Nanobody mutants against a bacterial SiaC family protein

A helical lysine, a turn away from a methionine and a phenylalanine, marks the binding site on this target, a bacterial SiaC family regulatory phosphoprotein domain-containing protein. All structures and outcomes here come from computation, and none has been measured.

Target sequence, possibly a single domain: MEKLYIKPTKSTPEINFDPEKRKLSIRGESYPENSFEFYNPIFKWLEDFFNEISDEEVIFEFEISYLNTSSTKSIMFILDILEEAYEENKKIKINWYYDEDNEFSYEIAENFMEDLNIPFEMIKK

Starting nanobody: QVQLQESGGGLVAAGGSLRLSCAASGNIDRFFMMGWYRQAPGKERELVASIKTRRKRKYADSVKGRFTISRDNAKNTVYLAMASLKPEDTAVYYCAAEEMDNDYDGPYVFEIFDYWGQGTQVTVSS

This is the structural model for those sequences.
Amino acid sequence: MEKLYIKPTKSTPEINFDPEKRKLSIRGESYPENSFEFYNPIFKWLEDFFNEISDEEVIFEFEISYLNTSSTKSIMFILDILEEAYEENKKIKINWYYDEDNEFSYEIAENFMEDLNIPFEMIKK
Amino acid sequence: QVQLQESGGGLVAAGGSLRLSCAASGNIDRFFMMGWYRQAPGKERELVASIKTRRKRKYADSVKGRFTISRDNAKNTVYLAMASLKPEDTAVYYCAAEEMDNDYDGPYVFEIFDYWGQGTQVTVSS
């Protein structure tokens, strides 16, 4: 499976998915004009990735400072893909990095964590 | 313009079963979440069941184990299979949907649905 790297822009985050190291990260802000167009390839990559791996541990890192409404839904879709894989006994850990002064990032992560069974760690930067 | 149309309501004896369907029409690619609400006479509208993203389902405690929500994304259709019906389930049942993409720039507001159907009556007799 090939690595997925998407360069950050002012309105879209960096995507850095390394399938060999099983270290996947999303970093930055997200408020693209068309969230589906940006995130749909990411959804497809993740579905293919979890269909290919067995019991190797996957670390998913988030360092998100802002999400508009449609991006929040896209992140929820990603989390649903992860939760599905976790229910199939894949080994997944989520690390959410936040700045102490970023109320949005902390609060949205807490909302996401409430609905997940995946190990989810909040990490102060 | 998106429209939601419920069907499958009716009169049924206690202990019986019904299957509600809700078909979406209009120019929309997909929904983030679809769900069923109900409103009994003199009561506020309450969530019955919802299904979001791919398969994540949520149910009201009063229907858990008796009702099953499902969706057919290819048809933009959501279903509610209702079993072991009780007189307390008597209500107008409304389909609701939240679209995947919108142009709202603000933070996500949870528990907001974009579209609602006109409702279908379910009456459960003793």

Numbering runs sequentially along each chain, with no antibody scheme. The lysine is target K73, and the starting binder meets it with F32 of CDR1 and with E98, the E99 backbone and Y108 of CDR3. Nearby, CDR3 also runs past target F36 and T69, while CDR2 faces target F77 and the acidic E47, D80 and E84. Every mutation is in the binder, and each mutant is made from and compared with the working design, the best one up to that point.

1. F32I+M100E+P107F is a poorer predicted binder and is dropped. In the working design, F32 rests against target K73 and M76, M100 against target F43 and F77, and P107 against target F104. The mutant cannot be placed reliably, so its contacts are unknown. A carboxylate among aromatic rings could be costly, but the three mutations cannot be judged separately.

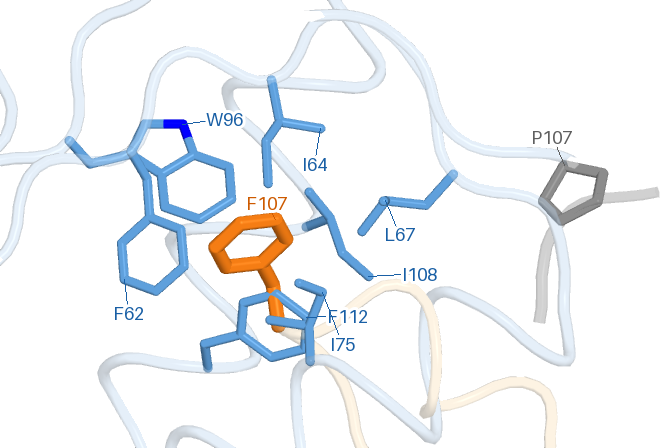
P107F, laid onto the earlier design's pose near target L67, I75, I108 and F112, with the old side chain gray, the new one orange and target residues blue. Here and below, any dashes link polar atoms that lie close in one sampled model; only those that persist from model to model count as bonds in the text.

2. Y104H leaves predicted binding about the same, and the tyrosine stays. Its ring lies against target T69, whereas histidine hydrogen-bonds to that residue through its backbone. The backbones of binder P107 and Y108 lose their bonds to T69, so the loop may simply be trading one grip for another.

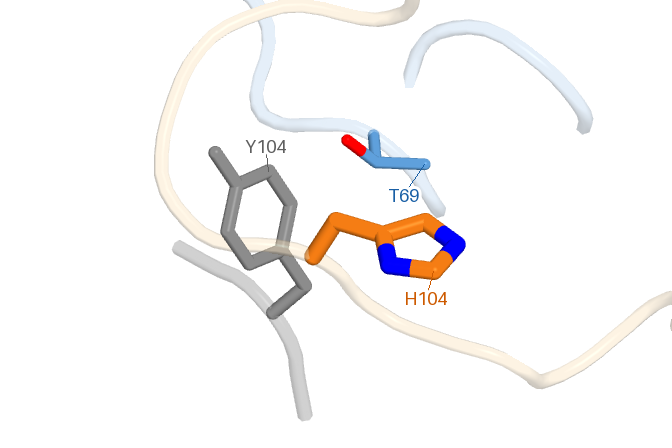
Y104H beside target T69.

3. With D101P the modelled interface deteriorates, and the mutation is not kept. The aspartate sits against target F36, and the proline mutant has no dependable pose. Proline restricts the backbone and cannot donate a hydrogen bond, either of which might be unwelcome here.

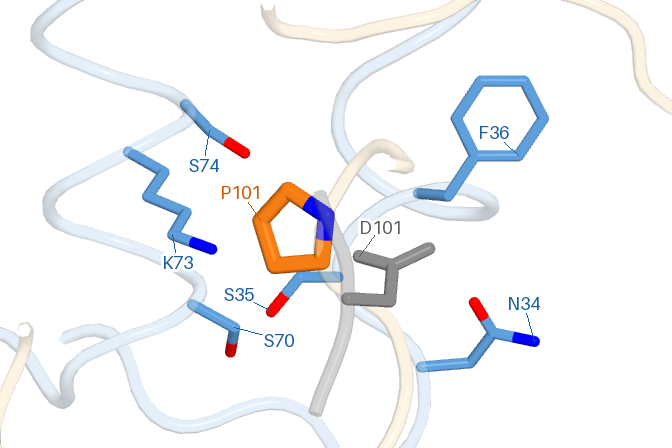
D101P with target N34, S35, F36 and S70.

4. D101N is predicted to boost binding and becomes the working design. Asparagine keeps the contact with target F36 and adds hydrogen bonds to target N34 and the backbone of S35 and F36. A neutral amide of the same size, able to donate as well as accept, seems to suit this spot. Binder N102 and D103 gain bonds to target K73 and S70, and R55 pairs with target E88, while binder D105 and G106 lose their backbone bonds.

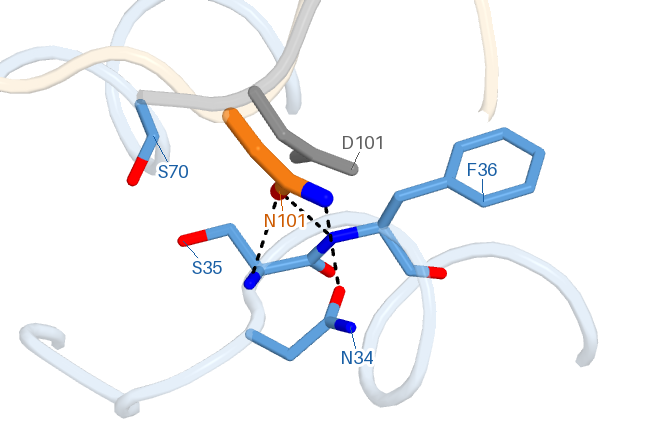
D101N with target N34, S35, F36 and S70.

5. K52T is predicted to diminish binding, so lysine remains. By now K52 only grazes target M76 and D80, and threonine grazes D80 alone. The clearer losses are nearby: binder R54 and R55 no longer lie against target E84, and R55 gives up its salt bridge to target E88. The effect may pass through the positioning of CDR2.

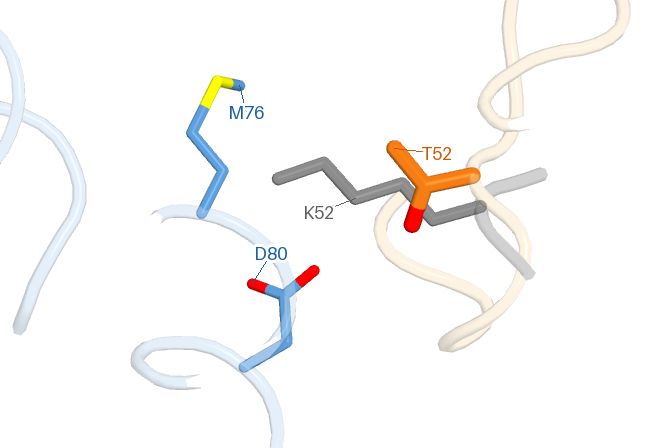
K52T near target M76 and D80.

6. K52L makes no real difference to predicted binding and is not adopted. Leucine makes no lasting contact. Binder R54 loses close contact with target E47, F77 and E84, but binder R30, R55 and K56 settle against target F77, E87 and D115 respectively. A charge at 52 appears dispensable here, and these gains may be why leucine fares better than threonine.

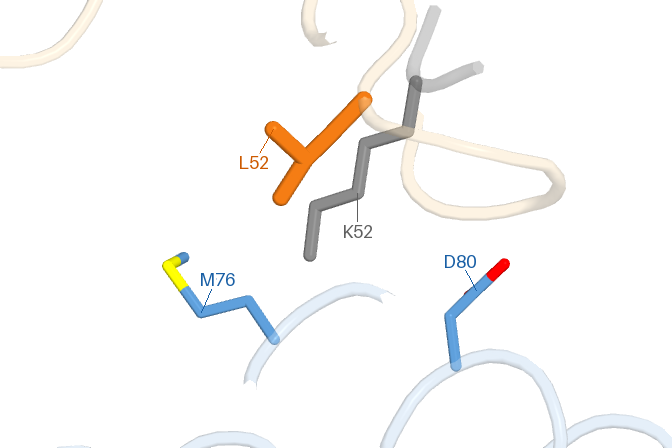
K52L near target M76 and D80.

7. F32Y+E98W+D103S makes a poorer predicted binder and is set aside. The mutations alter the ring touching target K73 and M76, remove the acid that forms a salt bridge with K73, and shorten the side chain bonded to target S70. No trustworthy pose emerges. Losing the salt bridge is a plausible cause, but it is not tested alone.

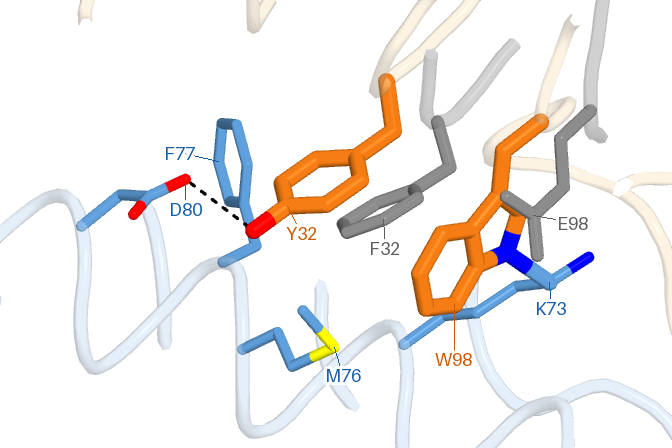
F32Y and E98W with target K73, M76, F77 and D80.

8. The modelled interface improves with V109K, which joins the working design. Neither valine nor lysine holds a contact with the target. Elsewhere, binder N101 settles against target N34, and binder D103 and Y108 gain a hydrogen bond and a close contact with target T69 respectively, although the R55 bridge to target E88 goes. An indirect effect on CDR3 is possible, but the contacts do not show how it would arise.

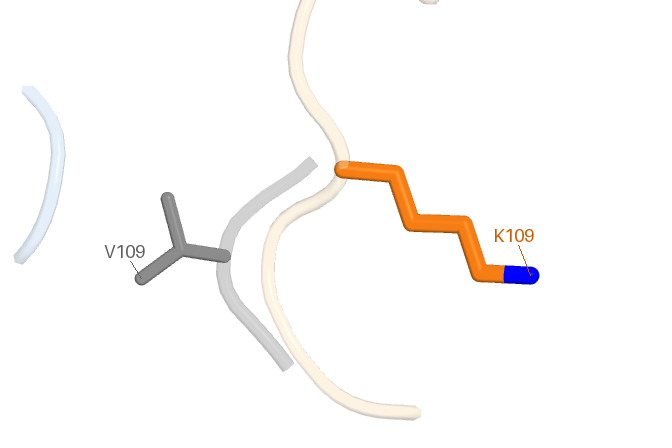
V109K, with the old binder laid onto the new pose and no target residue close enough to draw.

9. P107V is predicted to diminish binding and is discarded. Proline only brushes target T69 at this stage, and valine makes no persistent contact, yet binder M100 pulls away from target K73 and S74. Proline's value may lie in holding the shape of the loop.

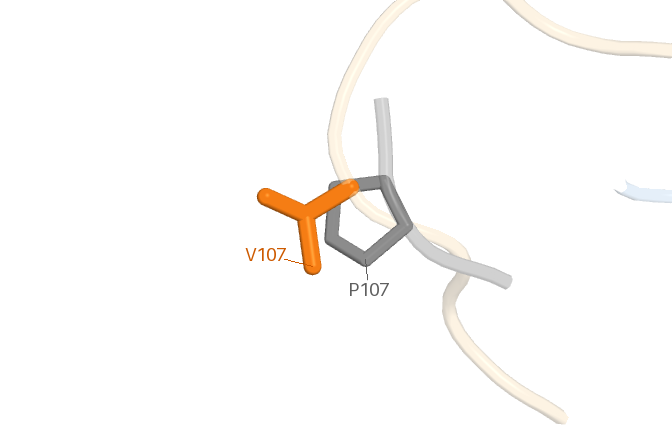
P107V, with no target residue close enough to draw.

10. D103E is a poorer predicted binder, and aspartate stays. D103 hydrogen-bonds to target T69 and S70 and to their backbone. Glutamate keeps the backbone bonds and the S70 bond, exchanges the T69 side-chain bond for one to target N68, and lies along this whole stretch. These contacts do not readily explain the decline, though a more flexible side chain may cost more to hold still.

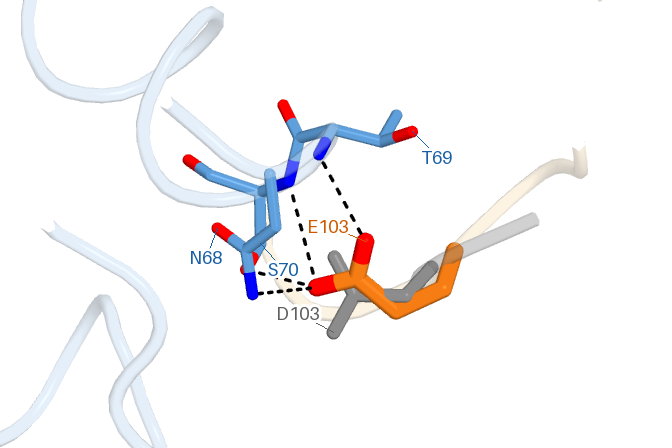
D103E with target N68, T69 and S70.

11. D29E+E98P+N101S is predicted to diminish binding sharply and is rejected. D29 makes only glancing contact with target N34 and F36, but E98 pairs with target K73, and N101 bonds to target N34 and the S35–F36 backbone. The mutant's placement is too uncertain to read. Removing those polar anchors together is a likely cause, though their shares are unknown.

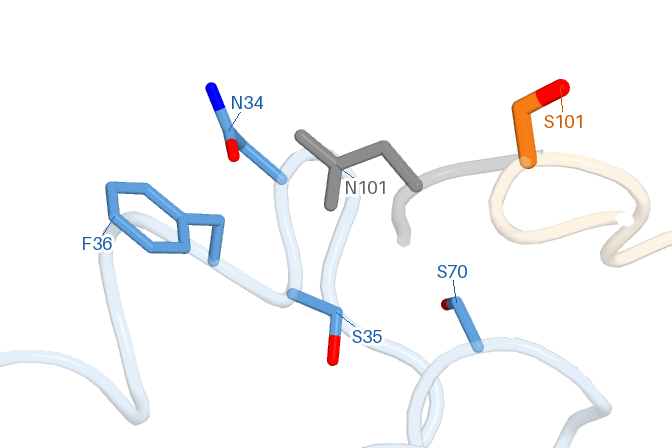
N101S with target N34, S35, F36 and S70.

12. With D103G the modelled interface deteriorates badly, so D103 is retained. Glycine gives up all of the aspartate's bonds to target T69 and S70. Binder N102 and Y104 lose backbone bonds to target K73 and T69, and K52 loses a salt bridge it has since formed with target D80. A G106 backbone bond to T69 returns. The carboxylate seems to anchor the surrounding loop, and glycine's flexibility may add to the loss.

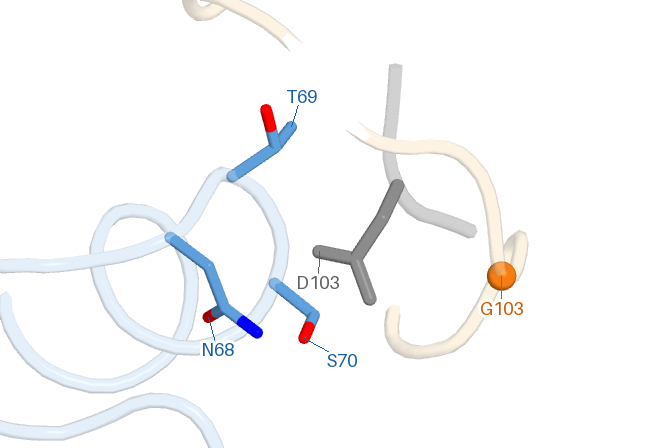
D103G with target N68, T69 and S70.

13. Y104F is a far poorer predicted binder and is not carried forward. Phenylalanine still leans on target T69 but lacks the backbone bond that tyrosine now makes to it. Binder D103 loosens from target T69 and S70, and N101 from target N34, while N102 gains a bond to target K73. Since histidine was tolerated earlier, a polar group on the ring may help, although no bond from the hydroxyl to the target accounts for so large a change.

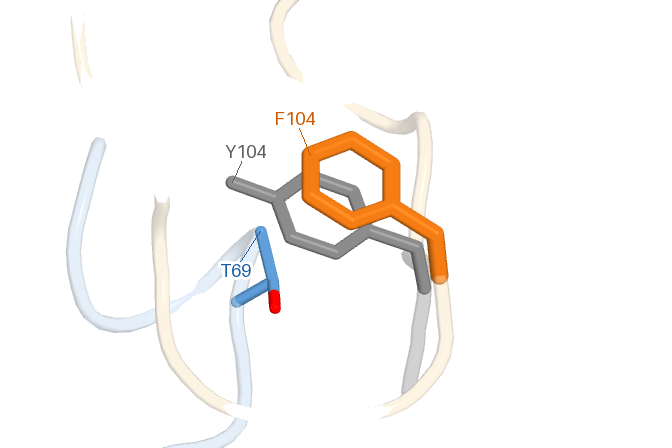
Y104F beside target T69.

14. T53G+D103E+Y108F is predicted to boost binding and becomes the working design. Binder T53 rests on target F77, whereas glycine just skims F77 and D80. E103 bonds to target N68 as well as T69 and S70. Without its hydroxyl, the ring at binder 108 leaves target T69, K73 and M76, keeps T72, and reaches target I108, N111 and F112, a largely nonpolar patch that should suit phenylalanine.

Binder D29 gains a bond to target N34, and binder F32 and K52 meet target F77 and M76. The K52 bridge to target D80 is lost, as are M100's contacts with target F43 and S74. D103E was unfavorable alone, so its partners may either outweigh it or help it fit. No single mutation can be credited.

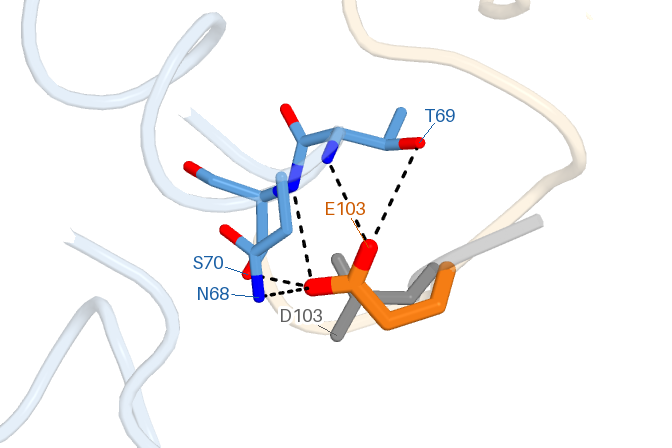
D103E with target N68, T69 and S70.

15. Predicted binding holds roughly steady with D29S, and the working design is unchanged. Serine keeps the contact with target F36 but drops the aspartate's hydrogen bond to target N34. That bond appears to contribute little, perhaps because binder N101 also engages N34.

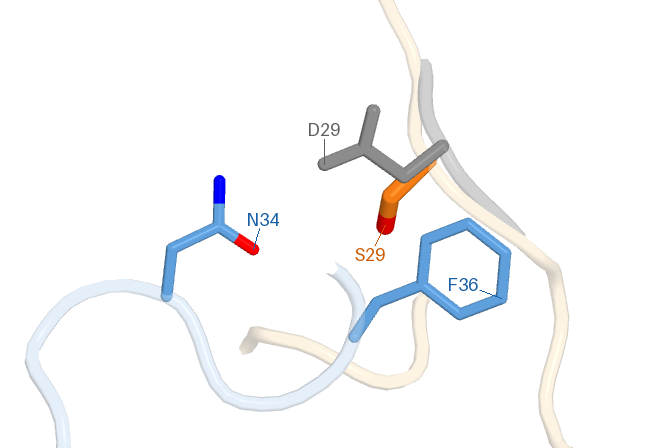
D29S with target N34 and F36.

16. The modelled interface deteriorates with N101Q, and asparagine stays. Glutamine still bonds to target N34 and the S35 backbone but misses the F36 backbone. Binder D29 and P107 lose bonds to target N34 and T72, while M100 regains target F43. The extra methylene probably carries the amide past its best position, so length seems to matter along with chemistry.

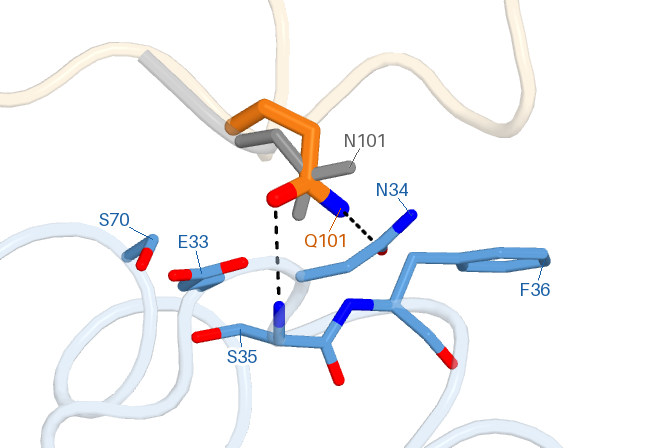
N101Q with target E33, N34, S35, F36 and S70.

17. R54Q gives a much poorer predicted binder and is dropped. Arginine forms salt bridges with target E47 and E84, lies along target F77, D80 and I81, and bonds to D80 through its backbone. Glutamine keeps only the F77 contact. Binder F32 leaves target F77, and K56 replaces R55 against target D80. This acidic patch appears to need arginine's charge and reach.

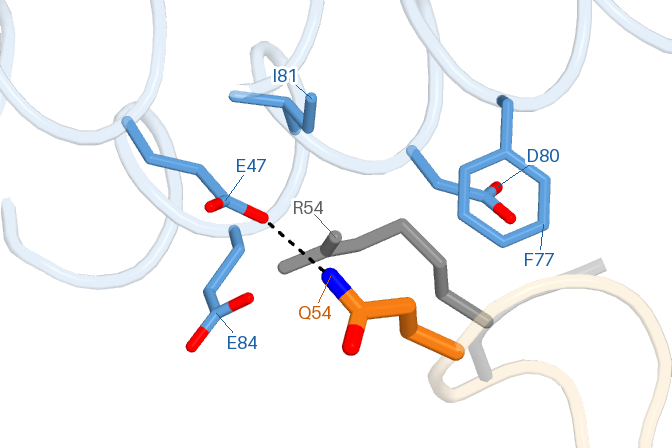
R54Q with target E47, F77, D80, I81 and E84.

The best design overall is mutant 14, carrying T53G+D101N+D103E+Y108F+V109K. It is a far better predicted binder than the starting nanobody, and its interface is modelled with confidence.

Final sequence: QVQLQESGGGLVAAGGSLRLSCAASGNIDRFFMMGWYRQAPGKERELVASIKGRRKRKYADSVKGRFTISRDNAKNTVYLAMASLKPEDTAVYYCAAEEMNNEYDGPFKFEIFDYWGQGTQVTVSS

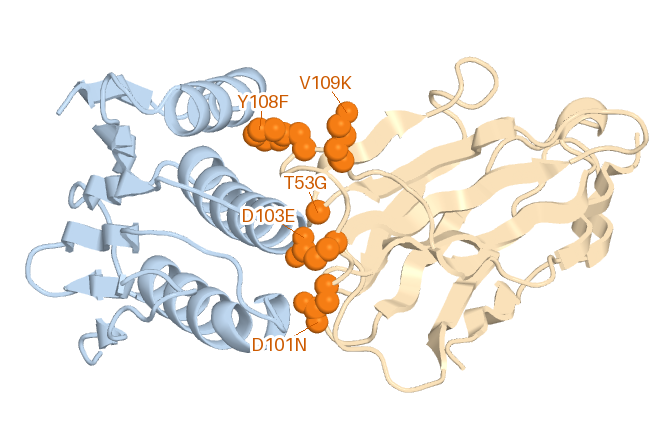
The final complex, with the target pale blue, the binder pale orange and side chains that differ from the start as orange spheres.

For this target, the predictions most clearly favor three features: arginine at binder 54 between target E47 and E84, asparagine at 101 against target N34–F36, and a carboxylate at 103 beside target T69 and S70. Aspartate does better there in a direct comparison, and glutamate is favored only as part of the combination with G53 and F108. Proline at 107, a polar aromatic at 104 and lysine at 109 are also preferred, possibly for their effects on CDR3.

The final model also pairs target K73 with binder E98 and the neighboring backbone, and covers the nonpolar surface with binder F32, M100, F108 and F110, though none of these is tested alone. Serine at 29 and leucine at 52 are tolerated. The predictions disfavor glutamine at 54, proline or a longer amide at 101, glycine at 103, phenylalanine at 104, valine at 107 and threonine at 52.